The chemical problem at this site on PhoB (SphR), a phosphate regulon transcriptional regulator from Desulfurella, is to cover a patch of hydrophobic side chains while accommodating the charges around it: acidic residues at one edge and lysines at others. Our binder is an 88-residue helical minibinder. All structures and effects on binding described here are computed, and none has been tested experimentally.

Target sequence: MFNILIVEDEETISHLIEFNLNKEGFRTVVAEDANYAMLLLKDFIPNLIILDLMLPGLQGEDFLRLIKTKKEYKDIAVIILSAKSQESVITKLLTDGADDYIVKPFSIKVLIAKIKALLRRIEKKDNILRYDGIELDLNTFSAYLDNKTLDLTTKEFELVSLFLSNPNKIFSREELFSRIWGYENQVQTRTVDVHISSLRKKLSSKANIIKSKPKVGYGFIL

Starting binder: MPPPIRRFKKRLSRRLLRAIERLFDRLDERYEENGGDEEEYEDKNDKLFTKALKYLMELREAMKENSDPEELQEKIEEHIEKLEELVD

A model of the two together, with the target as the first chain:
């Protein structure tokens, strides 16, 4: 479930937006101004901020810059709500790091579509696993070693994905077989050994990241 | 002494918002009760939202520029009637 912070000083407008976003399945929190929004951000990191420019303009612009310069906040998506009279500042705000804008009055379907598009991009970034020169893109099933393409079979990709997602865990060969080849199949632990051997050859200088515990199994120990 | 006009304006704004919320609830009820046409529901919901947002913005501006309580109340009744036409 995604969390959205709405920064809007007009209570009735913020409630109207909140009501419709909640119906779409988003959780919402409202801040009446940028100072209160900053206080909320100390205890709560939203996935997306809806920022109304009807606040004092310098305050809203300063808020955007502040969140985009801080490591904790710079990756939060930002949609600007603007009036037509404020279109001259929109280019500056997009340059300062805003991800999109919408002009009031607006279609809720358009706002929801913009929100979903930005959140989908965040999900794509969260589906990348990285460690020590190894990179897996879970969206495209692509693998890289030191920025060069790593040609993994599907099973090899699934093994590396499982290990990177569970660092410092040794999986039994039986569990690896069941997770990768399916729980409905008769366990064949030699199949696991063959695939680990092939994967080590492809990892080359990084092969030792796959730890073996004799009679126990395999894992990444970081 | 708190200004009576400020309290009146705040009550008017909230009255319009509550009417808007009831209209959204009515749309939801019709969709649920009648095995509703999802395309029709989404169209009506979007039109209601857009017009409601417009009216809330207009009321906000009118309250800044004009303090006549009777004009504000008549504007709200007109807005509610027009919003009801979208739902009904």

The binder's first helix lays Leu17 and Phe24 along the target helix running from Thr12 to Asn20. Its second helix sets Phe49, Leu53, Leu56 and Met57 against that helix and the target loop around Pro105 and Phe106.

## Round 1: K64R

When K64R is introduced, predicted binding holds steady. Neither lysine nor arginine at this second-helix position makes a lasting contact with the target, so exchanging one positive charge for another presumably matters little. We keep the starting design.

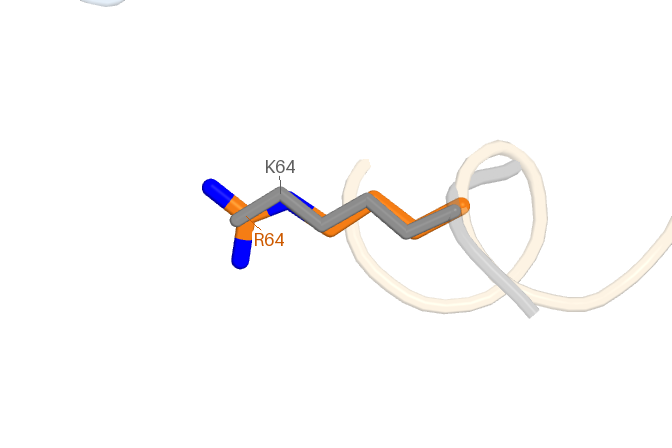
K64R, with no target residue near enough to draw; close-ups show the old side chain in gray, the new in orange and target residues in blue. The close-ups each come from a single predicted structure, whose polar contacts are dashed; the text goes by what most predictions agree on, which may be fewer bonds.

## Round 2: F24G/L53M

The binder is changed by F24G/L53M, and predicted binding weakens. Phe24 covers the target's Leu16, Phe19 and Asn20, whereas glycine only grazes Lys23. Met53 keeps the leucine's contacts and also reaches the target's Ile17 and Lys104. Removing the ring is a plausible cause, especially as glycine also destabilizes helices, but the changes cannot be separated. Neither is kept.

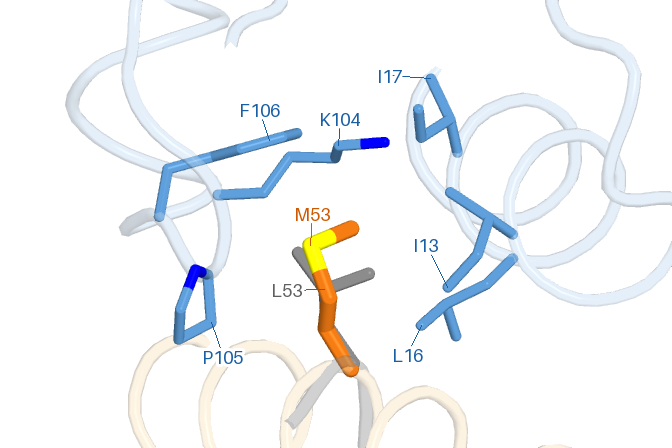
L53M beside the target's Ile13, Leu16, Ile17 and Lys104 to Phe106.

## Round 3: L56F

Bearing L56F, the binder is predicted to bind much less strongly. The ring touches the target's Thr12 and Leu16, as leucine does, but its neighbors suffer: binder Leu53 loses the target's Leu16, and binder Arg60 loses Glu8 and its packing against Glu10. I infer that the larger side chain disturbs the local fit. Leucine stays.

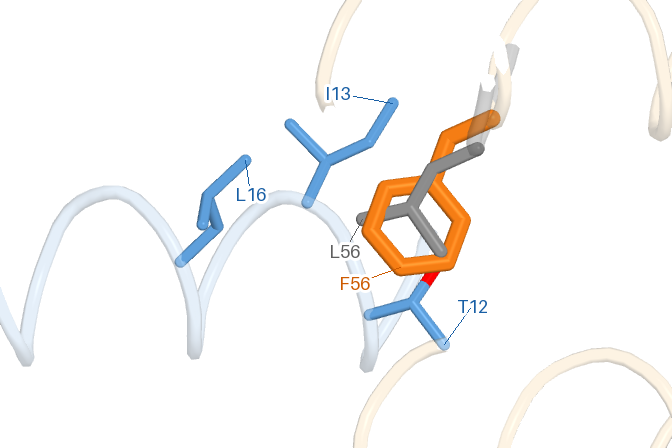
L56F with the target's Thr12, Ile13 and Leu16.

## Round 4: D46I

For the D46I variant, predicted binding deteriorates sharply. Asp46, on the second helix, hydrogen-bonds to the target's Ser107 and the backbone of Ile108 and Lys109. A carboxylate suits the exposed amides at the start of a helix, and isoleucine cannot accept those bonds. That may explain the loss, although the variant cannot be placed reliably enough to read its contacts. We retain aspartate.

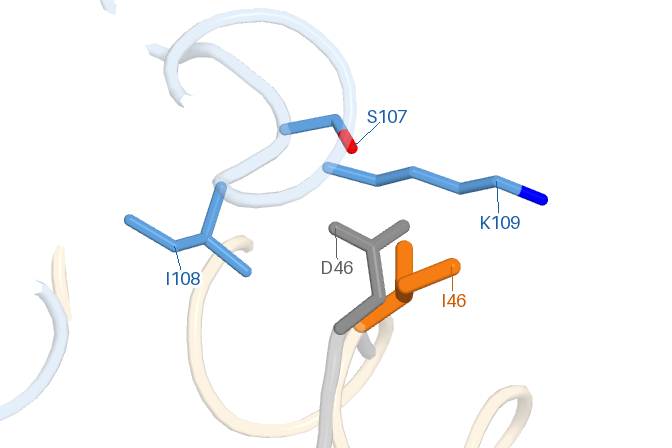
D46I near the target's Ser107, Ile108 and Lys109.

## Round 5: E21L

Carrying E21L, the binder is expected to attach more firmly. Glu21, on the first helix, only brushes the target's Phe19, while leucine settles against the ring. Replacing a charge with a nonpolar surface probably extends the hydrophobic interface, outweighing the lost contact between binder Leu53 and target Leu16. This becomes the best design so far.

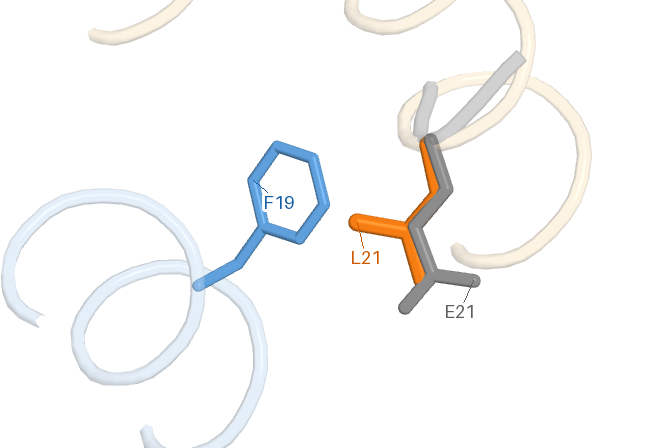
E21L beside the target's Phe19.

## Round 6: L56F/R60K

The L56F/R60K variant's modeled grip is far looser than that of the best design so far. Leu56 now touches the target's Thr12, Ile13 and Leu16, and phenylalanine gives up Ile13. Lys60 pairs with the target's Glu10, replacing arginine's salt bridges to Glu8 and Asp9. Round 3 makes the phenylalanine suspect, though lysine may contribute. Both are dropped.

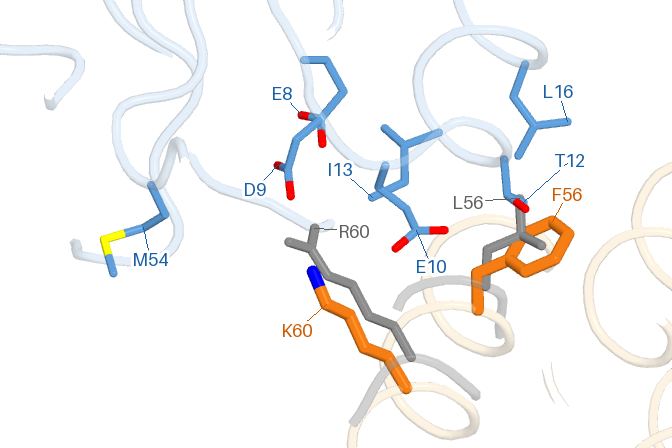
L56F/R60K with the target's Glu8 to Glu10, Thr12, Ile13 and Leu16.

## Round 7: L56E

With L56E introduced, predicted binding declines steeply. Glutamate gains a hydrogen bond to the target's Thr12, but loses Leu16 and brings its negative charge close to Glu10. Binder Phe24 and Phe49 also lose some packing. The hydrogen bond probably cannot repay the repulsion and the cost of putting a charge against a nonpolar patch. Leucine stays.

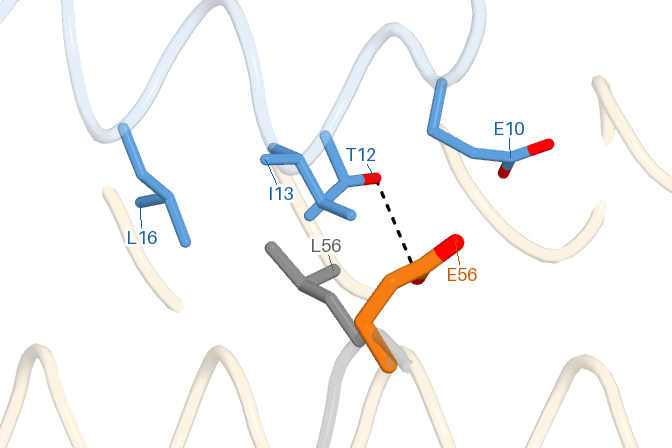
L56E with the target's Glu10, Thr12, Ile13 and Leu16.

## Round 8: L17F

The change is L17F, and what follows is weaker predicted binding. On the first helix, phenylalanine keeps leucine's contacts with the target's Thr12 and His15 and adds Leu16. The contacts do not explain the decline, a reminder that touching more residues need not mean fitting better. We keep Leu17.

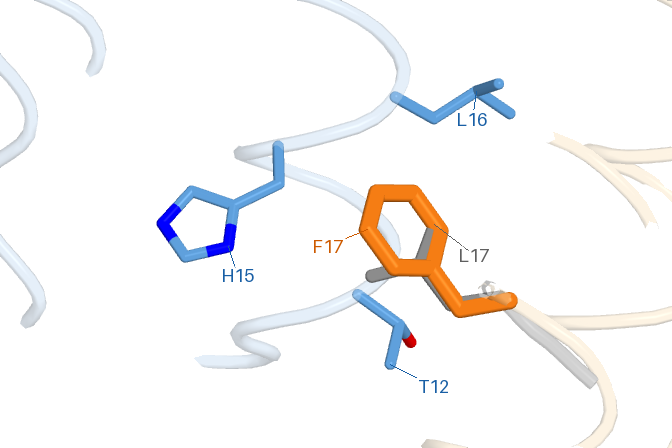
L17F with the target's Thr12, His15 and Leu16.

## Round 9: L56F

Bearing L56F alone, the design containing Leu21 is predicted to bind less strongly. The ring keeps the target's Thr12 and Leu16 but loses Ile13. The penalty is milder than in round 6, yet it shows that phenylalanine is unfavorable here without R60K. It is not kept.

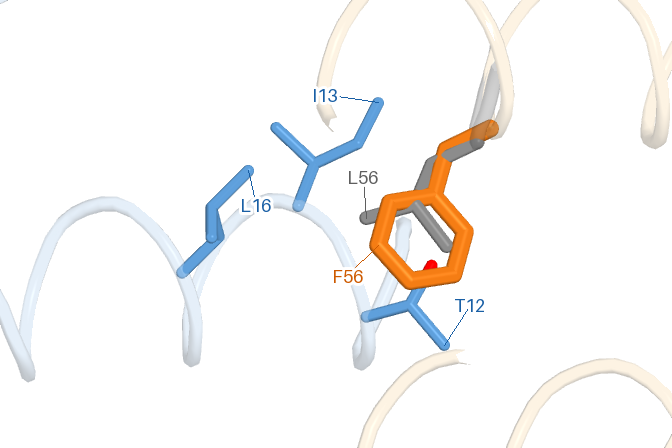
L56F against the target's Thr12, Ile13 and Leu16.

## Round 10: A52F

For the A52F variant, computed binding falls sharply. Ala52, on the second helix, lies directly against the target's Leu16. There may be room for little more than a methyl group, but no dependable arrangement of the complex emerges, so crowding remains an inference. Alanine stays.

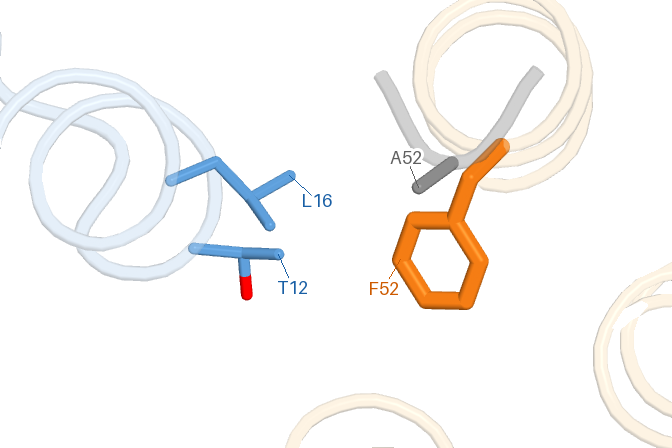
A52F near the target's Thr12 and Leu16.

## Round 11: E42A/L56F

Carrying E42A/L56F, the binder is expected to attach less firmly. Position 42 only skims the target's Lys109, whether glutamate or alanine, and Phe56 again loses the target's Ile13. The outcome resembles L56F alone, suggesting that E42A makes little difference. Neither change is carried forward.

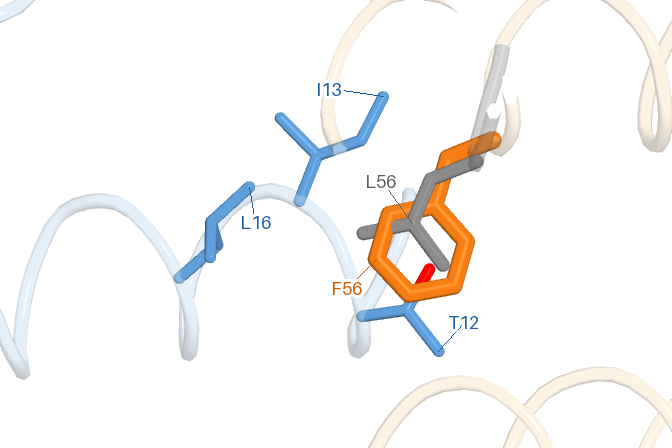
L56F, from the E42A/L56F variant, with the target's Thr12, Ile13 and Leu16.

## Round 12: F24M/R60K

The F24M/R60K variant's predicted grip is tighter than before. Flexible Met24 covers the same target residues as the ring: Leu16, Phe19 and Asn20. Lys60 keeps the salt bridge to the target's Asp9 and the contact with Glu10, giving up Glu8 but avoiding arginine's close approach to the like-charged Lys104.

Elsewhere, binder Leu17 reaches target Leu16 and binder Asp43 pairs with Lys109, while binder Tyr41 loses its hydrogen bond to Lys23. Easier packing or reduced repulsion could account for the gain, and neither change can be credited alone. Both join Leu21 in the best design so far.

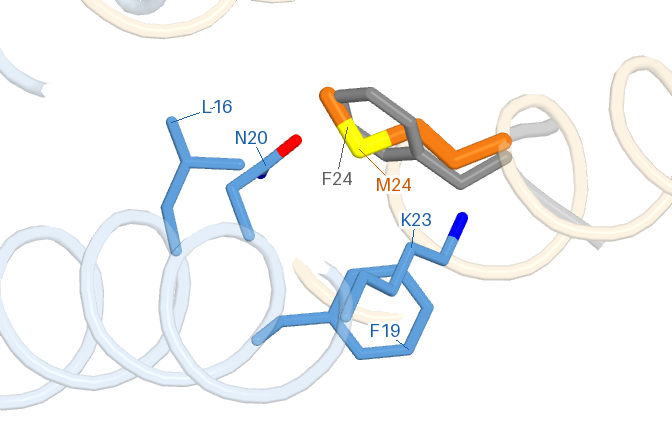
F24M with the target's Leu16, Phe19, Asn20 and Lys23.

## Round 13: T50Y

When T50Y is introduced, predicted binding is about the same. Thr50, on the second helix, hydrogen-bonds to the backbone of the target's Phe106. Tyrosine instead rests against Pro105 and Phe106, apparently an even trade of a polar bond for packing. We keep threonine.

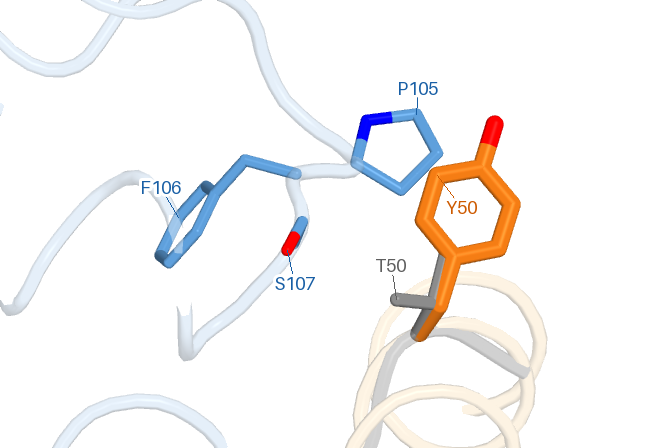
T50Y beside the target's Pro105, Phe106 and Ser107.

## Round 14: L56I/K60F

The binder is changed by L56I/K60F, and predicted binding is greatly impaired. Isoleucine, which branches closer to the backbone than leucine, retains the target's Thr12 and Ile13 but misses Leu16. Phe60 still touches the target's Glu10 but cannot form the salt bridge to Asp9. Either loss could matter, and both changes are discarded.

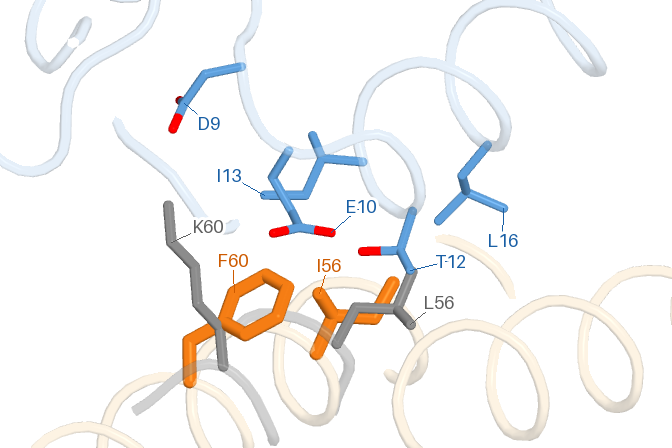
L56I/K60F with the target's Asp9, Glu10, Thr12, Ile13 and Leu16.

## Round 15: L56F

Bearing L56F, the design containing Met24 and Lys60 is predicted to bind far less strongly. This time the ring touches the target's Glu10, Thr12 and Ile13 and loses Leu16. Binder Lys60 switches from Asp9 to Glu10, and Met24 and Phe49 both lose the target's Asn20. The details differ between backgrounds, but phenylalanine consistently seems a poorer fit. Leucine stays.

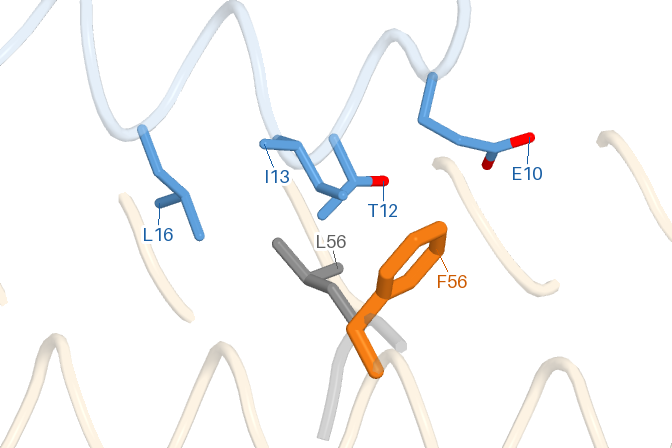
L56F with the target's Glu10, Thr12, Ile13 and Leu16.

## What this target wants

The best design overall carries E21L/F24M/R60K. It is predicted to bind better than the start, and its interface is modeled with confidence.

Final binder: MPPPIRRFKKRLSRRLLRAILRLMDRLDERYEENGGDEEEYEDKNDKLFTKALKYLMELKEAMKENSDPEELQEKIEEHIEKLEELVD

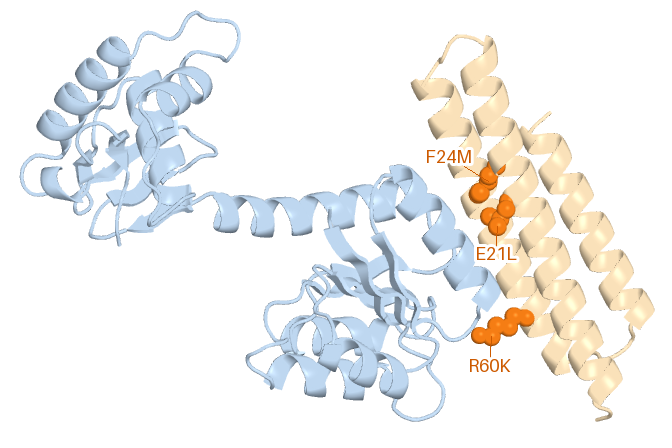
The final complex, with the target pale blue, the binder pale orange and the side chains that differ from the start as orange spheres.

The predictions favor a hydrophobic center of carefully sized side chains. On the binder's first helix, that means leucine at 17, leucine at 21 against the target's Phe19, and a substantial nonpolar residue such as methionine at 24. On the second, it means a small residue at 52 and leucine at 56, spanning the target's Thr12, Ile13 and Leu16. Binder Phe49, Leu53 and Met57 complete this surface, though none is varied alone.

At the edges, the predictions favor binder Asp46 against the target's Ser107 to Lys109, and a positive residue at 60 facing Asp9 and Glu10, with lysine supported only alongside Met24. Binder positions 50 and 64 tolerate the changes tried.

They disfavor phenylalanine at binder positions 17, 52 and 56, a negative charge at 56 and isoleucine at 46. Glycine at 24, isoleucine at 56 and phenylalanine at 60 also look unpromising, although each appears only with another change.